Design review of a minibinder against an Actinomycetes rhamnogalacturonan lyase domain-containing protein

The target was a rhamnogalacturonan lyase domain-containing protein from Actinomycetes, possibly a single domain of it.

Target sequence: MAARWVRWAAAAGPWRTPLADPTGEDAARNQPADVWFLAGTTGGEERRHITVPARTPLFGPAFCLWSSDVLGRDDLPDAYGTVTVDGEARPTTPTGTPSPFDVRGVLLNPVTRTRRTVPLSVWGVWAEISPLAPGRHEIVLDGGDGHGFTVGVHFTVDVTRD

Starting minibinder: GLKLVSVFRISSDEDEEELEEALERILDGEENVDYDIDLDDVKVVMSLVLENKNGDKVYLDFTKDKDGNRYILGFKEEN

Structure prediction before any mutation:
């Protein structure tokens, strides 16, 4: 799932990247049918409004870091992340990819910046959210490296009715 | 500090040829500030630092204004 998230993030150029989307208007771009990917920020805090289809689980990082090297917890011992849904804390999954995976994104994408194929690894504190009931929800992702870098995003989520 | 030296308006957010042409002109040192742009009225959606073939750093801001116009702003160090 984490590798798929990175490929999704790499599929948007500088103007449409969900990582720097101040409103959430670009959140629906390139979403697969089986999961809705949530984007964090590249630093600091954002507030977004998104519309998500019914019966769709959500996945995204409270914190993540991609690298040319394989990363483990020992490389990021102080990294942290939390997720809340409608004010209730949910569990996170701190994990990384065990071997590099190929990423081929669009030109100047925020992950690789190139349309050439680049091998990457990713480690993160991931939020996995079961499908939400139709209507309005709040999702808050917060995290950081434990050394001054922080990310945060507050989603107002409208889940469509069938 | 950083000095604004180029402004390129991008008409399509998915046209890689237009984006590549703008980048080549910026990296070749073309200076173009003919657009009347207020730096306080644009939102930076992405920033990059690139290096030209001479090893000079070029600082880029990818921006939108309140009307949705897209610009690449190129900056150089003054000192």
């Amino acid at each position: 799932m984490a590798a798929r998230w990175v490929r999704w993030a790499a599929a948007a150029g500088p103007w449409r990247t969900p990582l720097a989307d101040p409103t959430g208007e670009d959140a629906a771009r390139n979403q697969p049918a089986d999961v809705w990917f949530l984007a964090g920020t590249t630093g600091g805090e954002e507030r977004r409004h998104i519309t998500v289809p019914a019966r769709t689980p959500l996945f995204g990082p409270a914190f993540c870091l991609w690298s040319s090297d394989v990363l483990g917890r020992d490389d990021l011992p102080d990294a942290y992340g939390t997720v809340t849904v409608d004010g209730e804390a949910r569990p996170t999954t701190p994990t990384g990819t065990p071997s590099p995976f190929d990423v081929r994104g669009v030109l100047l994408n925020p992950v690789t910046r190139t349309r050439r194929t680049v091998p990457l690894s990713v480690w993160g504190v991931w939020a996995e959210i079961s499908p939400l009931a139709p209507g309005r929800h709040e999702i808050v992702l917060d995290g950081g490296d434990g050394h001054g870098f922080t990310v945060g995003v507050h989603f107002t989520v409208d889940v469509t009715r069938d | 500090g950083l000095k604004l030296v180029s402004v390129f308006r991008i008409s399509s957010d998915e046209d890689e040829e237009e984006l590549e042409e703008a980048l080549e002109r910026i990296l070749d040192g073309e200076e173009n500030v003919d657009y009347d742009i207020d730096l306080d009225d644009v939102k930076v959606v992405m920033s990059l630092v690139l290096e030209n073939k001479n090893g000079d750093k070029v600082y880029l801001d990818f921006t939108k204004d309140k009307d949705g116009n897209r610009y690449i702003l190129g900056f150089k160090e003054e000192n």

All structures and outcomes here were computed predictions, with nothing measured in a laboratory.

The first trial made Asp13Arg/Lys64Arg in the starting binder, the initial working design. Asp13, in a loop, lay against the target's Trp15 and formed a salt bridge with its Arg16, while Lys64, on strand 3, hydrogen-bonded to the Trp15 backbone. Predicted affinity decreased, and the pair was dropped. The variant could not be placed reliably on the target. Turning an acidic partner of Arg16 into another positive charge was a plausible cause, though the edits were not separated.

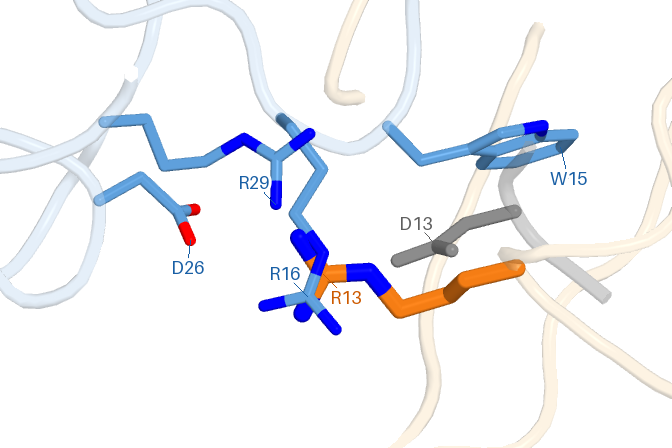
Asp13Arg laid onto the earlier design's pose near target Trp15, Arg16, Asp26 and Arg29, with the old side chain gray, the new one orange and target residues blue. The close-ups each come from a single predicted structure, whose polar contacts are dashed; the discussion ignores those that don't recur across predictions.

Trial 2 combined Leu19Arg/Leu48Met/Tyr71Trp. Leu19, on helix 1, touched the target's Leu107 and Leu108; Leu48, on strand 2, touched its Leu108 and Arg113; and Tyr71, on strand 4, only grazed its Trp15. The set was predicted to boost binding greatly and became the working design. Arg19 lay against Trp15 and Leu108 and hydrogen-bonded to the Leu107 backbone, while Met48 and Trp71 repeated the old contacts. The binder's Val49 also gained a backbone hydrogen bond to target Arg113. Arginine can pack with its long stem and donate hydrogen bonds from its tip, which may have suited this exposed loop, but no single edit could be credited.

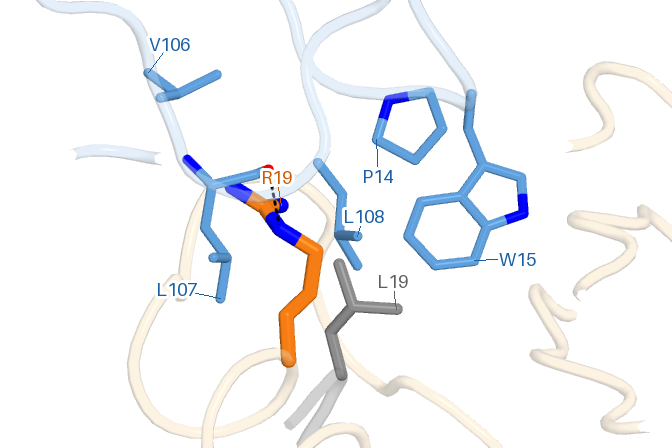
Leu19Arg with target Pro14, Trp15, Val106, Leu107 and Leu108.

Trial 3 changed only Glu14Asn, at a binder loop residue that formed a salt bridge with the target's Arg29. The edit was predicted to diminish binding and was not kept. Asn14 made no lasting contact with the target, probably because a shorter, neutral side chain could not hold the arginine.

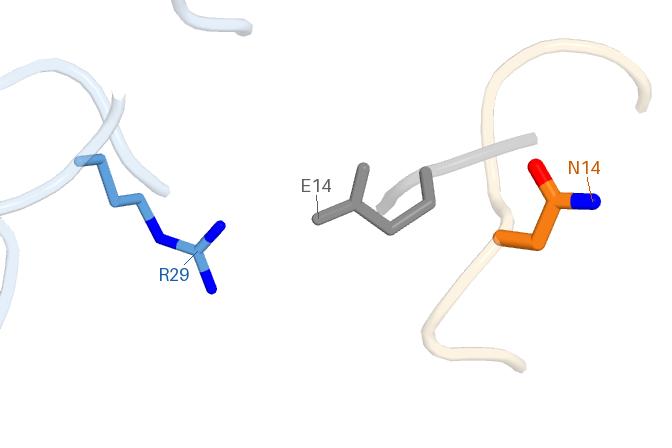
Glu14Asn with target Arg29.

In trial 4, the edits were Glu14Ile/Glu20Asp/Arg70Lys. Glu14 paired with the target's Arg29, Glu20 on helix 1 touched its Leu107 and paired with its Arg115, and Arg70 on strand 4 rested on its Trp15. Predicted affinity decreased sharply, so the working design stood. Asp20 and Lys70 preserved their predecessors' contacts, but Ile14 lost touch with the target, and the binder's Glu16 let go of target Val106 and the Leu107 backbone. The missing salt bridge and a loosened helix may both have contributed.

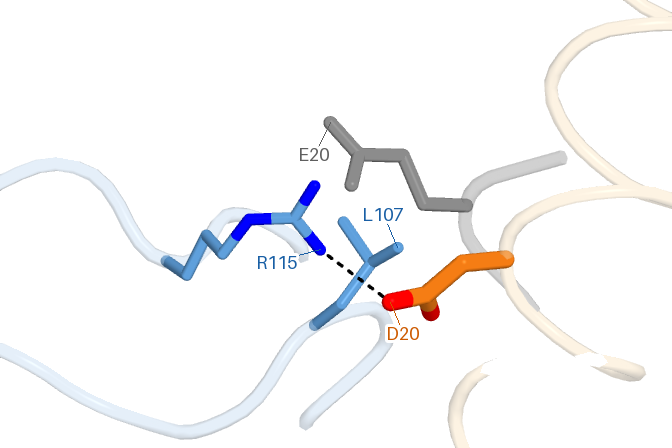
Glu20Asp with target Leu107 and Arg115.

Trial 5 tested Glu16Leu on helix 1, where the glutamate packed against the target's Val106 and hydrogen-bonded to its Leu107 backbone. This lowered predicted affinity and was discarded. Leu16 touched Leu107 and Arg115 but had no polar group for the hydrogen bond, suggesting that hydrophobic contact alone was a poor substitute here.

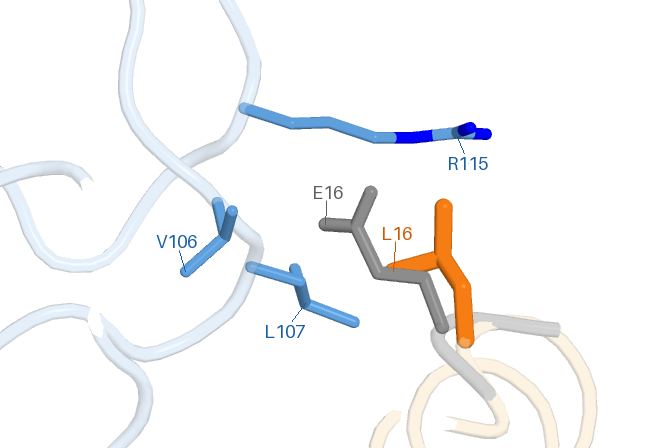
Glu16Leu with target Val106, Leu107 and Arg115.

Met48Gln followed in trial 6, at a binder residue lying against the target's Leu108 and Arg113. Predicted affinity was essentially unchanged, and methionine stayed. Gln48 still touched Arg113 and exchanged packing on Leu108 for a hydrogen bond to its backbone. The two interactions, offered by side chains of similar length, seemed to be worth about the same.

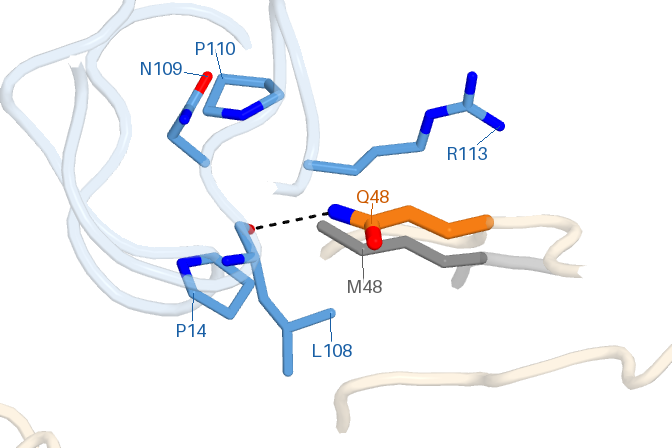
Met48Gln with target Pro14, Leu108, Asn109, Pro110 and Arg113.

Trial 7 introduced Arg70Pro. The binder's arginine rested on the target's Trp15 and, in the starting design, had sat near the like charge of its Arg16. The edit was predicted to boost binding and was carried forward. Pro70 still touched Trp15, which gained packing from the binder's Asp13 and a hydrogen bond from the backbone of its Trp71. The binder's Arg19 added contact with target Leu107. A compact, rigid residue may have let its neighbours settle closer around the tryptophan.

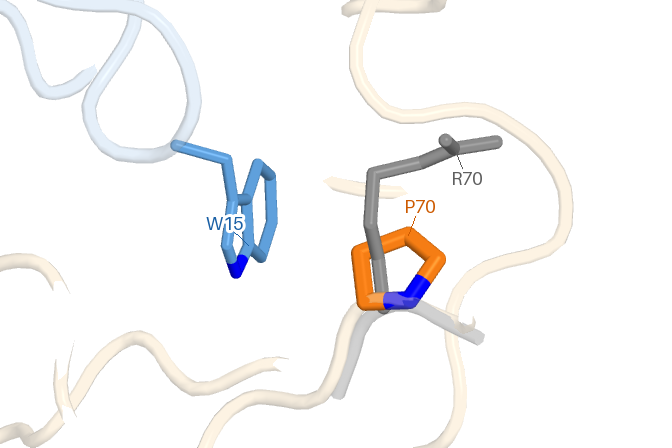
Arg70Pro with target Trp15.

Trial 8 brought together Glu20Lys/Phe62Tyr/Ile72Leu. Glu20 touched the target's Leu107 and paired with its Arg115; Phe62, on strand 3, contacted its Pro14, Trp15 and Leu108; and Ile72, on strand 4, touched Trp15. A large decrease in predicted affinity ruled the set out. Lys20 lost the salt bridge, although the binder's Glu17 picked up Arg115, and Tyr62 and Leu72 kept the old contacts. Either the charge reversal or a hydroxyl among nonpolar neighbours could have been costly.

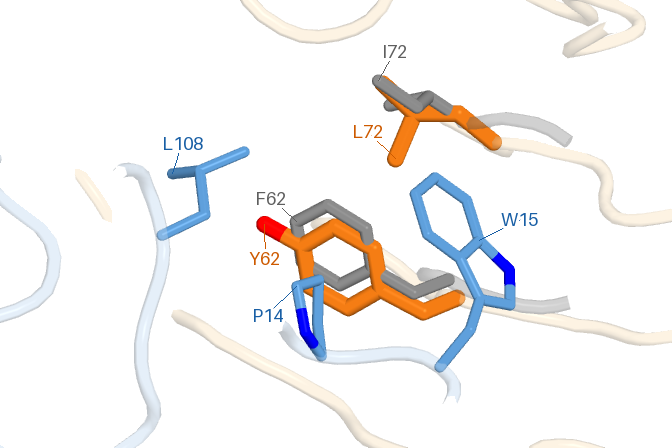
Phe62Tyr and Ile72Leu with target Pro14, Trp15 and Leu108.

The edits in trial 9 were Arg19Leu/Met48Asn/Pro70Arg. Arg19 packed on the target's Trp15, Leu107 and Leu108 and bonded to the Leu107 backbone, Met48 touched its Leu108 and Arg113, and Pro70 touched Trp15. Together they were predicted to diminish binding severely and were rejected. No dependable binding geometry emerged. Two edits reversed earlier accepted changes, and asparagine may have been too short to do what methionine or glutamine did at position 48.

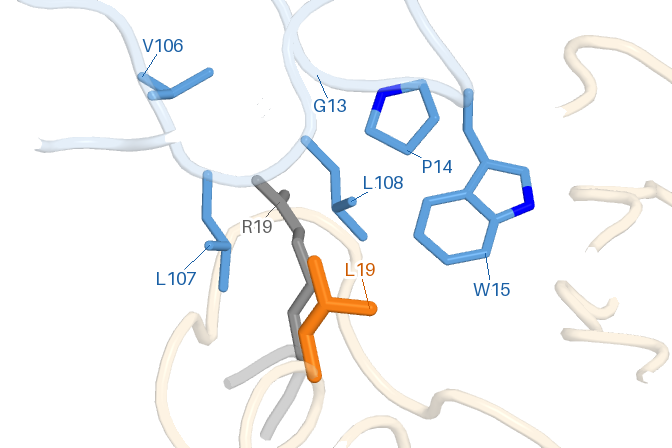
Arg19Leu with target Gly13, Pro14, Trp15, Val106, Leu107 and Leu108.

Trial 10 paired Glu16Met/Lys64Phe. The binder's Glu16 touched the target's Val106 and Leu107 and bonded to the latter's backbone, while Lys64 lay along its Trp15. Predicted affinity decreased steeply, and neither edit was kept. The binder's placement became uncertain. Like leucine, methionine presumably could not replace the glutamate's hydrogen bond; the phenylalanine's part was unknown.

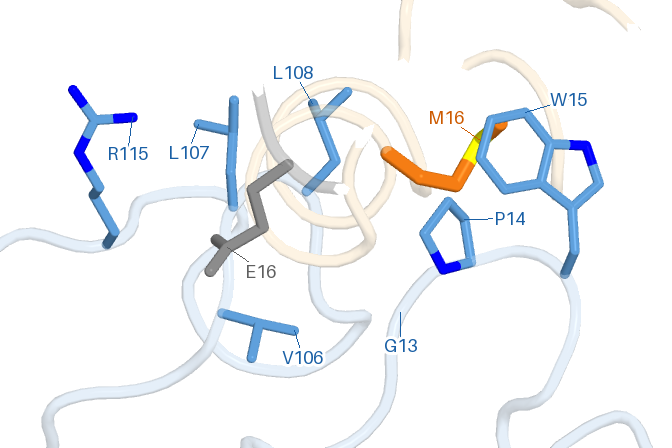
Glu16Met laid onto the earlier design's pose, with target Gly13, Pro14, Trp15, Val106, Leu107, Leu108 and Arg115.

For trial 11, the binder carried Glu14Met/Phe62Glu. Glu14 by then formed salt bridges with the target's Arg16 and Arg29, and Phe62 sat against its Pro14, Trp15 and Leu108. The pair was predicted to diminish binding greatly and was set aside. The complex had no trustworthy arrangement. Removing a charge from beside arginines while putting one into a hydrophobic patch probably hurt at both sites.

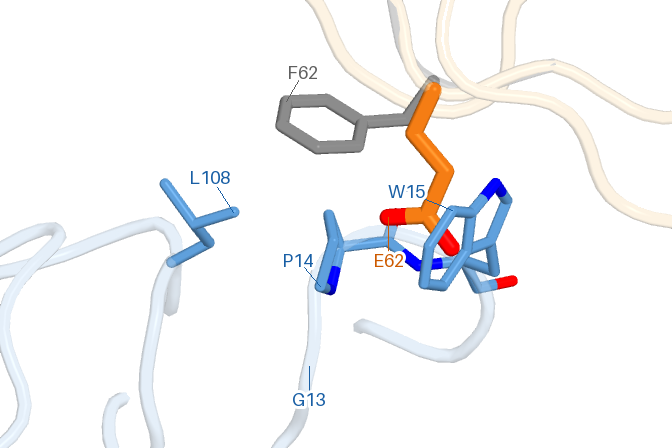
Phe62Glu laid onto the earlier design's pose, with target Gly13, Pro14, Trp15 and Leu108.

Trial 12 made Phe8Ile/Lys64Arg. Phe8, on strand 1, had no persistent target contact, and Lys64 lay along the target's Trp15. Predicted affinity increased, and both edits entered the working design. Ile8 also stayed off the target, while Arg64 packed on Trp15 despite approaching the positive charge of target Arg16. The binder's Arg19 moved from Trp15 to target Pro14, its Glu14 lost the Arg16 bridge, and its Trp71 lost the bond to Trp15. These contacts did not explain the gain. They came with an edit shared by the first trial, however, making Asp13Arg the likelier cause of that earlier loss.

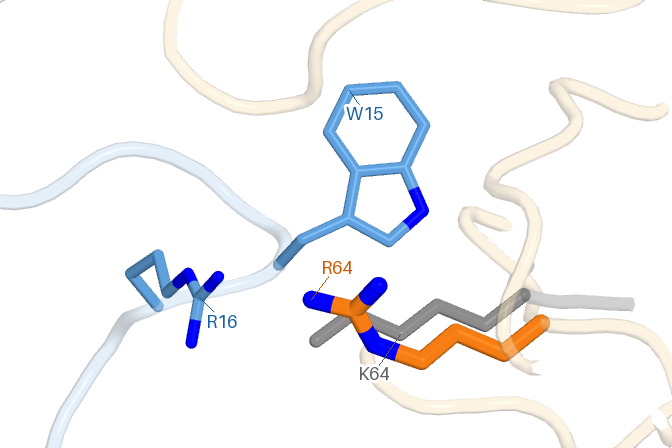
Lys64Arg with target Trp15 and Arg16.

Trial 13 involved Leu50Asp/Phe62Tyr/Pro70Phe. Leu50, on strand 2, leaned on the target's Arg113, Phe62 met its Pro14, Trp15 and Leu108, and Pro70 met Trp15. The result was a large decrease in predicted affinity, and the working design was retained. With no reliable complex to inspect, any benefit from an acid near Arg113 could not be judged. Extra bulk at positions 62 and 70 may have crowded the tryptophan.

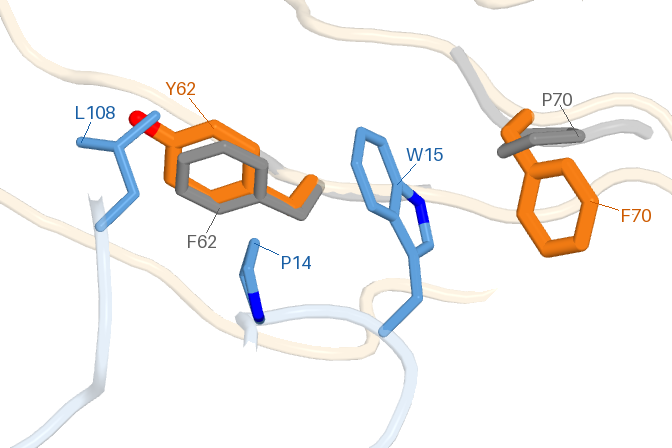
Phe62Tyr and Pro70Phe with target Pro14, Trp15 and Leu108.

In trial 14, Glu16Asp shortened the binder residue that touched the target's Val106 and Leu107 and bonded to the Leu107 backbone. It was predicted to diminish binding and was not adopted. Asp16 kept the hydrogen bond and gained a salt bridge with target Arg115, but lost the packing. Taken with the leucine variant, this suggested that the position needed both glutamate's length and its polar tip.

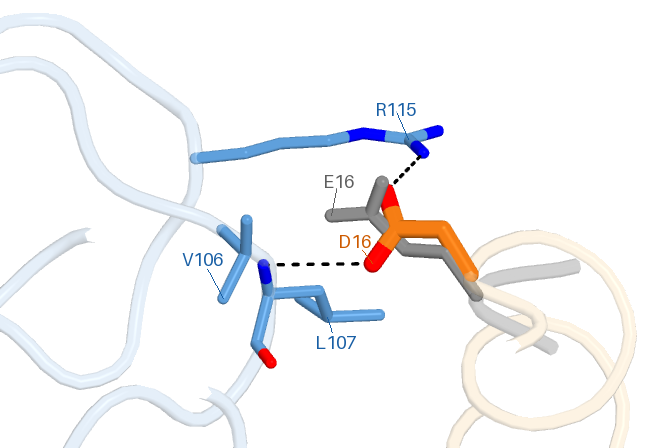
Glu16Asp with target Val106, Leu107 and Arg115.

Trial 15 applied Leu23Ala/Met48Leu/Pro70Glu. Leu23, on helix 1, covered the target's Leu107 and Leu108; Met48 reached its Leu108, Asn109 and Arg113; and Pro70 touched its Trp15. Predicted affinity decreased substantially, and the set was dropped. Ala23 and Leu48 each retained only Leu108. Glu70 stayed on Trp15 and paired with target Arg16, but the binder's Asp13 lost its own bridge to that arginine, and Arg64 left Trp15. Thinner packing, with one salt bridge merely traded for another, was a likely explanation.

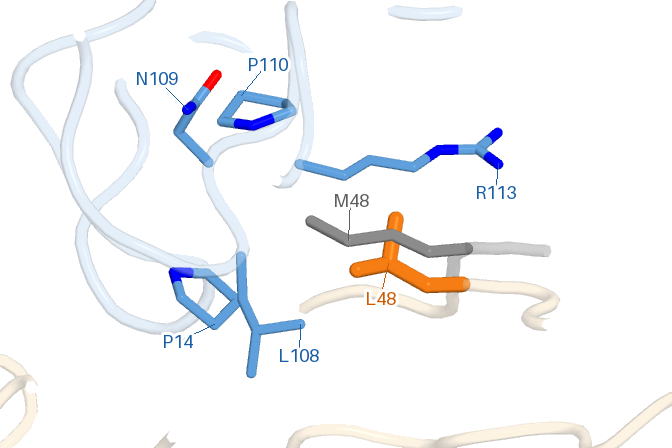
Met48Leu with target Pro14, Leu108, Asn109, Pro110 and Arg113.

Trial 16 altered helix 1 with Glu16Tyr/Glu20Asp. Glu16 held the target's Val106 and Leu107, including the backbone hydrogen bond, and Glu20 touched Leu107 and paired with target Arg115. This combination was predicted to diminish binding markedly and was not retained. Asp20 maintained its contacts, whereas Tyr16 made no stable ones. The bulky ring probably could not fit where glutamate had, though a cost from Asp20 remained possible.

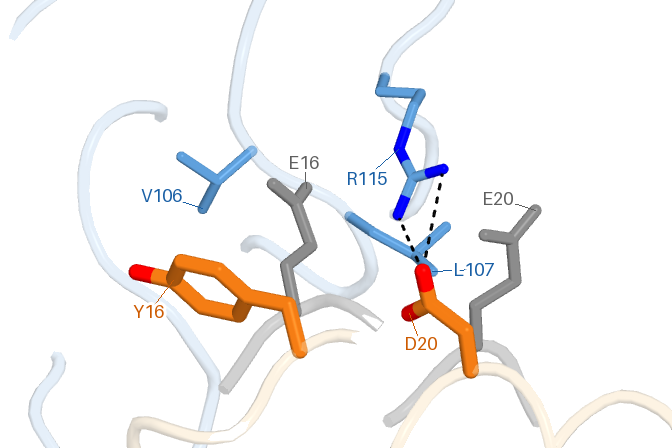
Glu16Tyr and Glu20Asp with target Val106, Leu107 and Arg115.

Asp13Gly was the sole edit in trial 17, removing a binder side chain that packed on the target's Trp15 and Arg16 and formed a salt bridge with the latter. Predicted affinity decreased, so aspartate stayed. The binder's new glycine only brushed Trp15. Its Glu14 took up a bridge to Arg16, but apparently could not make up for the lost contacts or a more flexible loop.

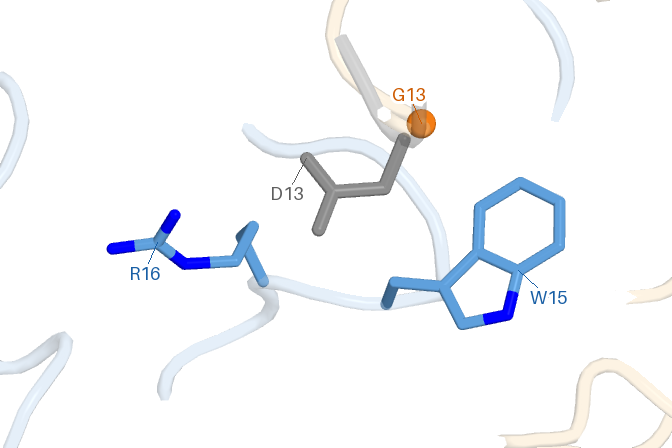
Asp13Gly with target Trp15 and Arg16.

Trial 18 joined Glu20Asp/Phe62Tyr. Glu20 contacted the target's Leu107 and Arg115, and Phe62 its Pro14, Trp15 and Leu108. Predicted affinity decreased heavily, leaving the working design in place. The variant had no convincing placement, conservative as both edits looked. Each had appeared only in sets with large predicted losses, but never alone, so the blame could not be divided.

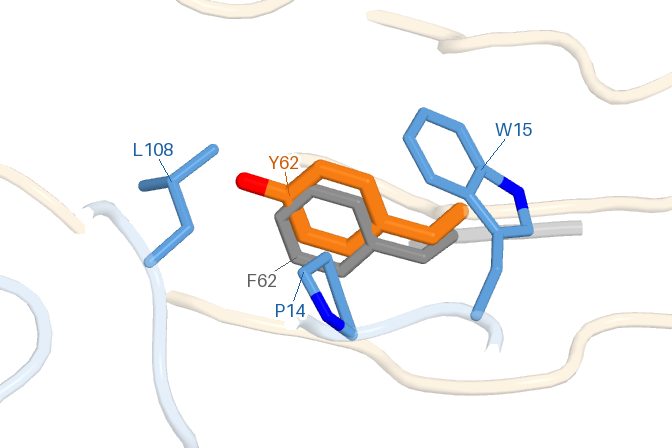
Phe62Tyr with target Pro14, Trp15 and Leu108.

The best design overall came from trial 12 and carried Phe8Ile/Leu19Arg/Leu48Met/Lys64Arg/Arg70Pro/Tyr71Trp. Its interface was modelled with confidence, and its predicted affinity was far above that of the starting binder.

Final minibinder: GLKLVSVIRISSDEDEEEREEALERILDGEENVDYDIDLDDVKVVMSMVLENKNGDKVYLDFTRDKDGNPWILGFKEEN

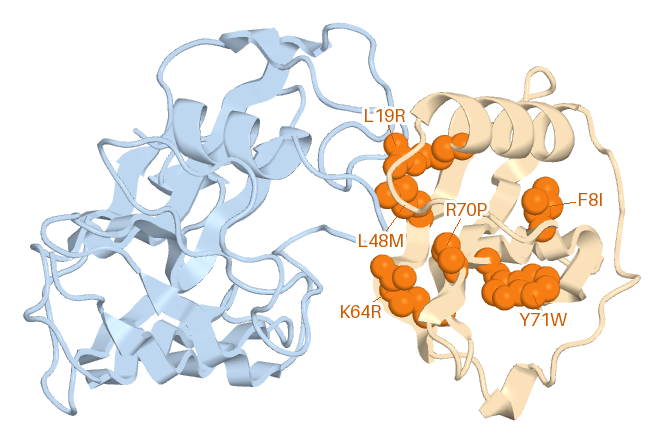
The whole final complex, with the target pale blue, the binder pale orange and side chains that differ from the start as orange spheres.

The predictions favored a binder that gripped the target's loops at Pro14 and Trp15 and from Val106 to Leu108. Binder residues Ile10, Val45, Arg64, Pro70 and Ile72 surrounded Trp15, with Phe62 spanning to Leu108 and Leu23 covering Leu107 and Leu108. Compact proline was preferred to arginine at position 70. Position 48 accepted a long, uncharged methionine or glutamine beside target Leu108 and Arg113. The target's Leu107 backbone was best served by long side chains with polar tips: the binder's Glu16 and, on evidence from combined edits, Arg19.

Around that core, the predictions favored acids facing the target's arginines: binder Asp13 for Arg16, Glu14 for Arg29 and, less certainly, Glu20 for Arg115. They argued against neutralizing binder positions 13 or 14, and against shortening Glu16 or making it hydrophobic. Tyrosine or glutamate at 62, aspartate or lysine at 20, and alanine at 23 also looked best avoided, although those were tested only alongside other edits.